Side chain edits in a nanobody against a bacterial DUF2442 protein

The target was a bacterial DUF2442 domain-containing protein: MHHPIHHVQAVEIVGPYTLRVQFEDRTEQVINFRPVLAGELLGPLRNEEIFNQVRIDPEVRTLVWPNGADFDPATLHDWPAHQAALVRRAREWERVSA

The starting nanobody, numbered sequentially and not by an antibody scheme, was: QVQLQESGGGLVQAGGSLRLSCAASGSTFSPVATGWYRQAPGKEREFVAAIISSGSTFYRDSVKGRFTISRDNAKNTVYLQMNSLKPEDTAVYYCAADYRISDEYYTYWGQGTQVTVSS

All structures and outcomes described here were predicted by computation, and none was confirmed by experiment.

The first step made the edit Y106->R in the binder's CDR3, where the tyrosine only grazed target E40. Computed binding went up, and the variant became the parent sequence, the one on which further edits were made. R106 formed no lasting contact with the target, so the contacts did not explain the gain. A positive charge near the acidic E40 may have helped at a distance.

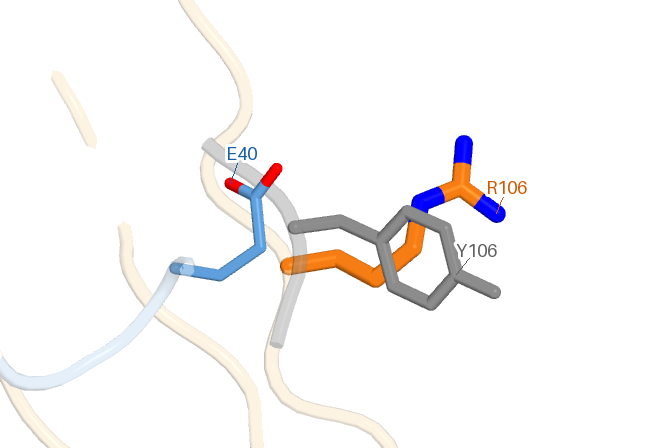
Y106->R beside target E40, with the old side chain in gray, the new one in orange and the target in blue. Dashes in these pictures mark polar contacts in a single prediction; a bond that most other predictions lack is treated as absent in the text.

The second step, S54->H, changed a CDR2 serine that hydrogen bonded to target D57. Computed binding went down sharply, and the serine stayed. The histidine rested against D57 without making that bond. A small hydroxyl probably suited the carboxylate at this distance, where a ring was too large to take up the same geometry.

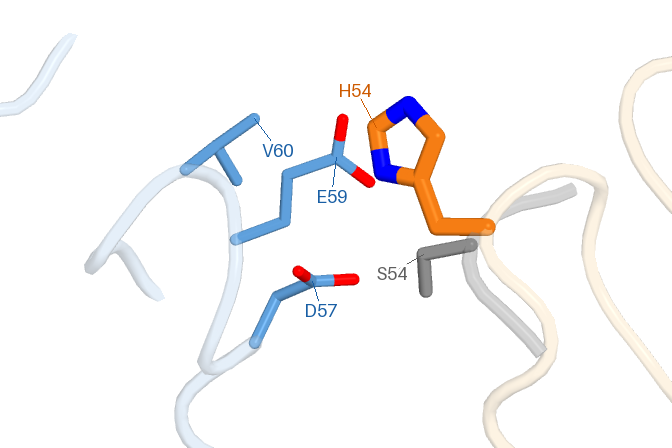
S54->H, shown with target D57, E59 and V60.

Next came I52->Y, also in CDR2, where the isoleucine lay against target V64 and P66. This sent computed binding far down, and I52 was retained. The variant could not be placed on the target with confidence, leaving its contacts unknown. Valine and proline offer a nonpolar surface that suits a compact aliphatic side chain, and the longer, rigid tyrosine likely did not fit.

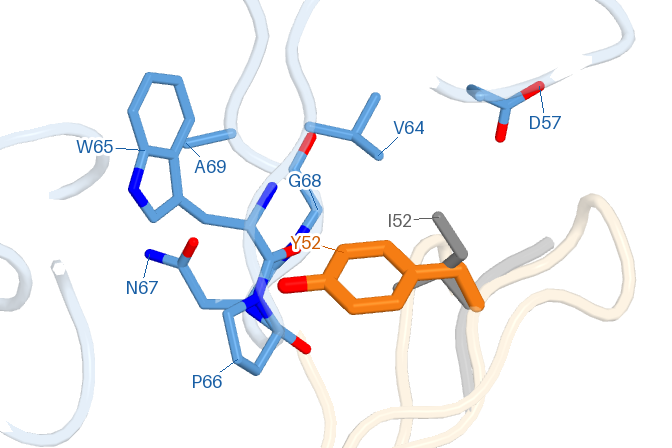
I52->Y laid onto the pose of the parent sequence, with target D57 and V64 through A69.

In the fourth step, D98->G removed a CDR3 side chain that had only marginal contact with target N67. Computed binding went up by a large margin, and G98 joined R106 in the parent sequence. The glycine had no stable target contact of its own, but binder T107 gained a backbone hydrogen bond to target E40. The benefit therefore seemed indirect. Glycine allows backbone angles that other residues resist, which may have let CDR3 settle differently, and losing a negative charge near an acidic surface may also have contributed.

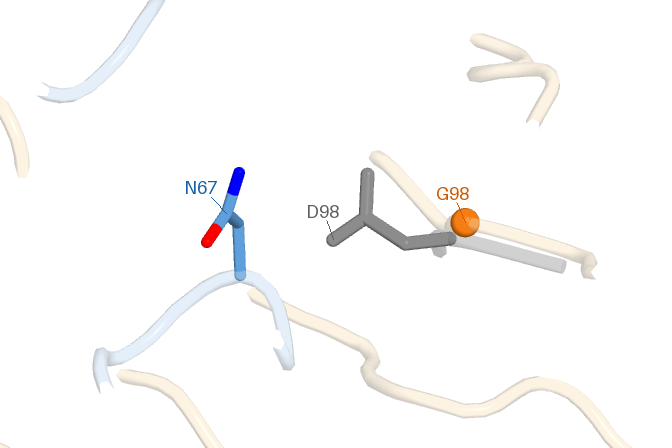
D98->G next to target N67.

The fifth step turned to CDR1 with A33->I, at an alanine that sat against target N67. A steep drop in computed binding followed, so the edit was discarded. No reliable bound arrangement emerged for the variant. The likely reason was space, since a gap that holds one methyl group need not hold a branched side chain.

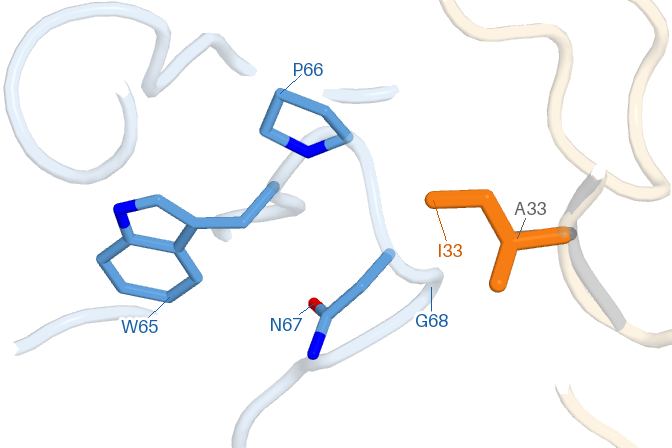
A33->I laid onto the pose of the parent sequence, with target W65, P66, N67 and G68.

The sixth step was T57->W in CDR2, where the threonine made a backbone hydrogen bond to target R55. Computed binding stayed about level, and the parent sequence kept T57. The tryptophan only brushed R55, and the hydrogen bond was no longer seen. That so large a residue cost so little suggested that this side chain pointed away from the interface.

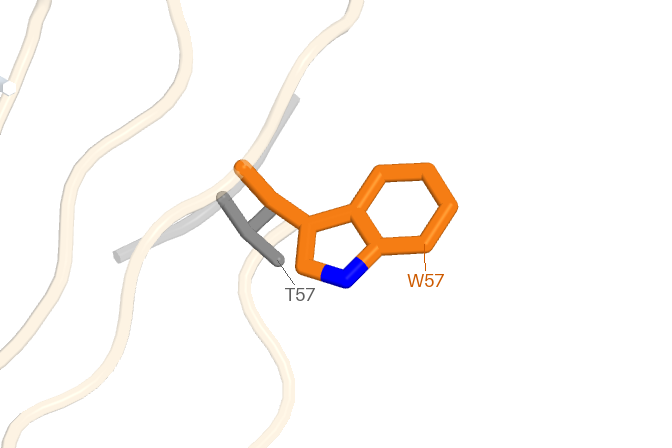
T57->W, with no target residue near enough to be drawn.

The seventh step, Y105->D, replaced a CDR3 tyrosine that lay against target E40 and L41 and, in the parent sequence, also hydrogen bonded to the backbone of target N67. Computed binding went down, and the edit was not carried forward. D105 still touched E40 and L41 but lacked the bond to N67. Elsewhere, binder R100 gained a salt bridge with target D70, and binder T107 gained a hydrogen bond to E40. These apparently did not make up for trading a broad ring and its hydroxyl for a short acid beside a glutamate.

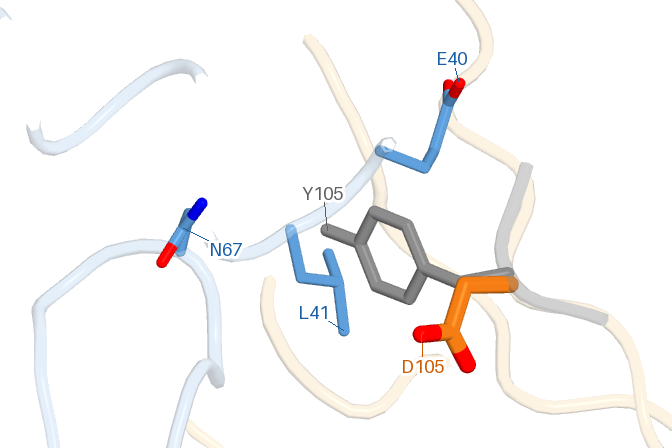
Y105->D among target E40, L41 and N67.

Step eight tried R100->H, at a CDR3 arginine in faint contact with target L41. There was little change in computed binding, and R100 remained. The histidine met L41 just as lightly, so neither side chain appeared to contribute much there.

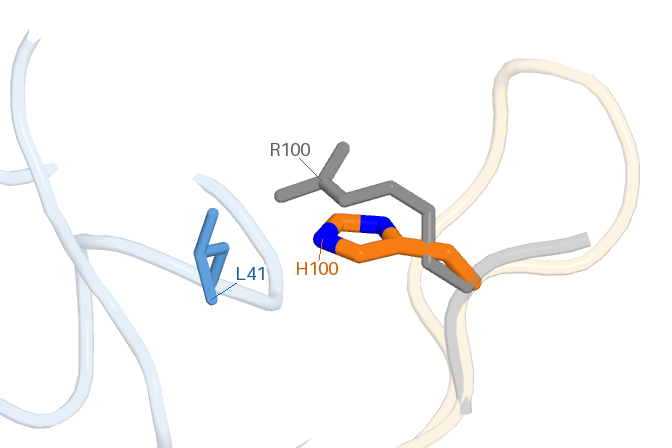
R100->H near target L41.

In step nine, Y59->N altered a CDR2 residue that formed a backbone hydrogen bond to target Q53. Computed binding held roughly steady, leaving the parent sequence as it was. The asparagine kept only a glancing contact with Q53. Neither the aromatic ring nor that hydrogen bond seemed essential.

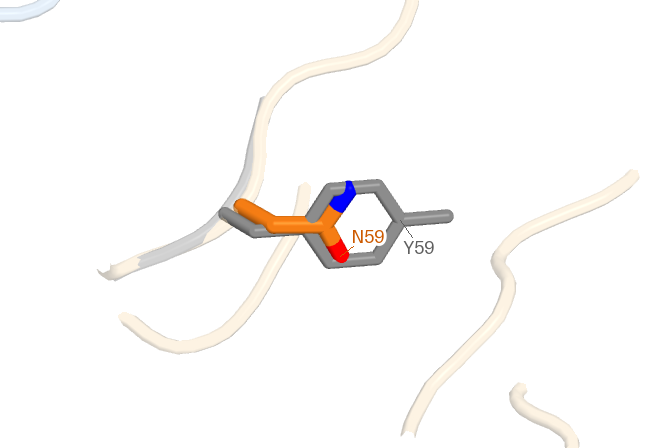
Y59->N, with no target residue within drawing range.

The tenth step, Y59->G, removed the side chain altogether from the same tyrosine, with its backbone bond to target Q53. Again computed binding hardly moved, and Y59 was kept. The glycine just reached Q53, while binder K64 came close to the like charge of target R55. That potentially repulsive pairing carried no evident net cost, perhaps because both side chains are flexible and can be screened by water.

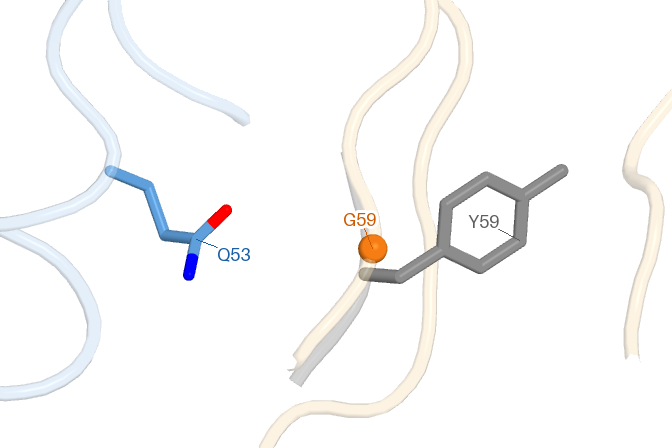
Y59->G beside target Q53.

The eleventh step made the edit R100->Y in CDR3, where the arginine skimmed target L41. It left computed binding essentially unchanged and was not adopted. The tyrosine came no more firmly against L41 than the arginine had. With arginine, histidine and tyrosine performing alike, the position probably lay at the rim of the interface, with no particular need for a charge.

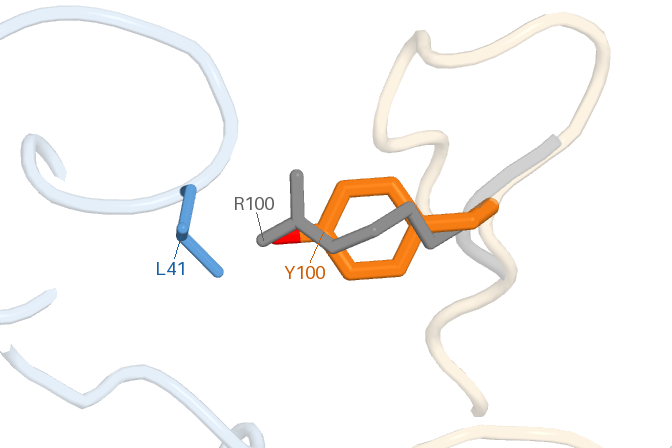
R100->Y, shown with target L41.

Step twelve, Y105->Q, returned to the CDR3 tyrosine that covered target E40 and L41 and bonded to the backbone of target N67. Computed binding fell a long way, and the tyrosine stayed. The glutamine held on to L41 alone. Since a neutral replacement also lost ground, charge repulsion could not be the whole explanation at this position. Both replacements lacked the ring and the bond to N67, and the further loss of contact with E40 may explain the larger drop with glutamine.

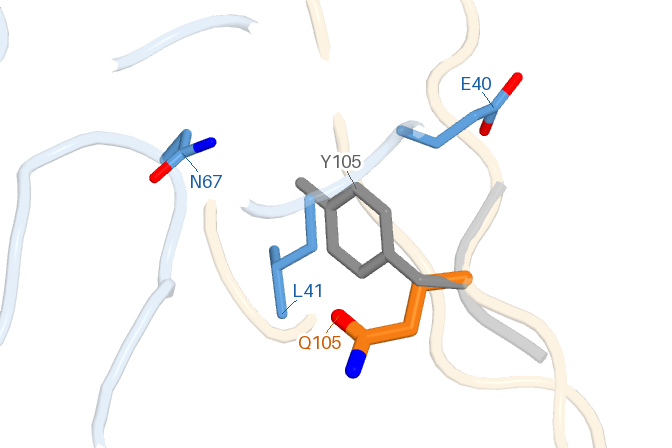
Y105->Q with target E40, L41 and N67.

The thirteenth step was Y59->V, placing a branched aliphatic residue at the CDR2 position whose backbone bonded to target Q53. Computed binding was much the same, and the parent sequence did not change. Valine, like asparagine and glycine, made only slight contact with Q53. Three such different replacements behaving alike implied that the target asked little of this side chain.

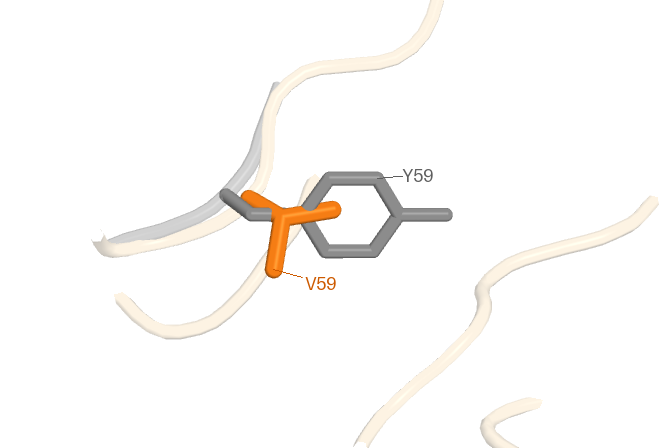
Y59->V, with no target residue close enough to appear.

In step fourteen, T57->Q lengthened the CDR2 residue that made the backbone hydrogen bond to target R55. No appreciable shift in computed binding resulted, and T57 was retained. The glutamine preserved the bond. This was consistent with a main chain interaction, which many different side chains can support.

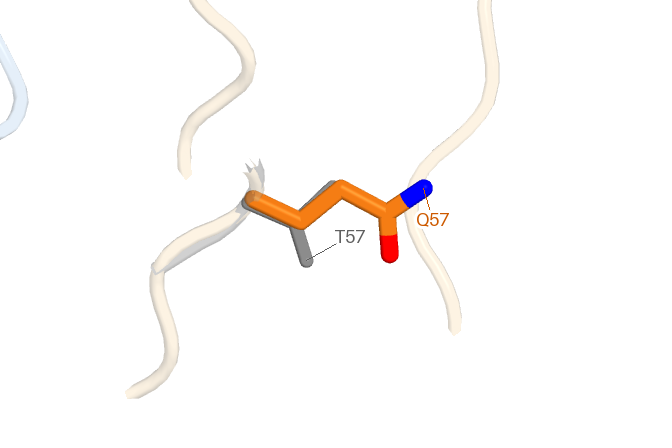
T57->Q, with no target residue lying near enough to show.

The fifteenth step, A33->W, replaced the CDR1 alanine that rested on target N67. Computed binding went down heavily, and the alanine was kept. The prediction gave no trustworthy placement from which to read new contacts. As with isoleucine, crowding against the target loop around N67 was the most plausible cause.

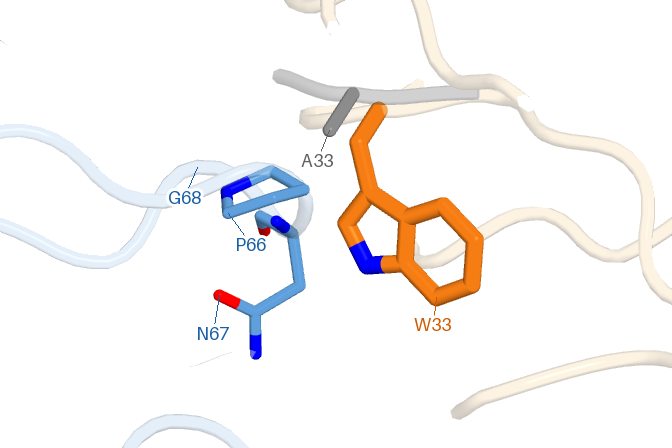
A33->W with target P66, N67 and G68.

Step sixteen made the edit F58->E in CDR2, where the phenylalanine nestled among target Q53, R55, V64, W65 and P66. The result was a large fall in computed binding, and F58 stayed. How the variant would sit on the target was uncertain. Although glutamate could in principle pair with R55, the edit probably stripped away broad nonpolar contact and put a charge where it would be costly to bury.

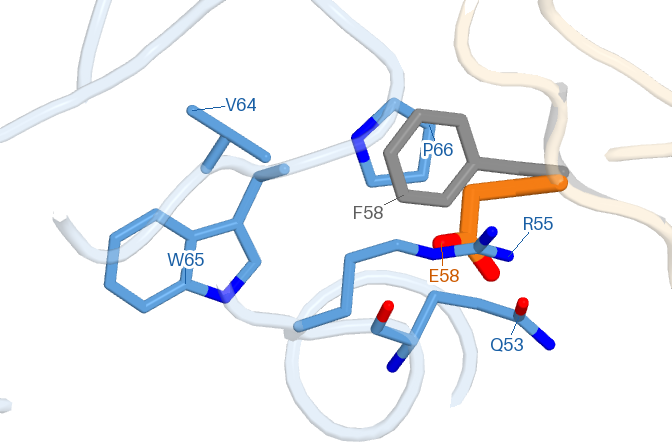
F58->E laid onto the pose of the parent sequence, with target Q53, R55, V64, W65 and P66.

The best design overall carried Y106->R and D98->G. Its computed binding was far above that of the starting nanobody, and its interface was predicted with confidence. Its sequence was: QVQLQESGGGLVQAGGSLRLSCAASGSTFSPVATGWYRQAPGKEREFVAAIISSGSTFYRDSVKGRFTISRDNAKNTVYLQMNSLKPEDTAVYYCAAGYRISDEYRTYWGQGTQVTVSS

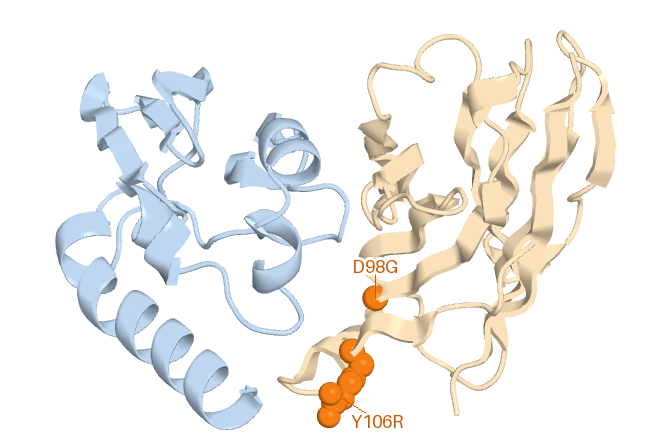
The whole final complex, with the target in pale blue, the binder in pale orange and the side chains that differ from the start as orange spheres.

Taken together, the predictions favored a binder that fitted nonpolar side chains closely around target V64, W65 and P66. Binder I52 and F58 appeared to carry this patch, with a compact aliphatic residue at the first position and an aromatic ring at the second. Binder A50 and framework F47 also met P66, and framework R60 formed a salt bridge with target E49, although these three were never varied. Around the patch, the predictions preferred a very small residue at binder position 33 against target N67, a small hydrogen bond donor at 54 for target D57, and a tyrosine at 105 to span target E40, L41 and the N67 backbone.

Elsewhere in CDR3, computed binding was higher with glycine at 98 and arginine at 106, even though neither held a steady contact with the target. Binder positions 57, 59 and 100 tolerated every replacement tried but offered no gain. The changes that the predictions disfavored were added bulk at 33, 52 or 54, an acid in place of the ring at 58, and loss of the tyrosine at 105.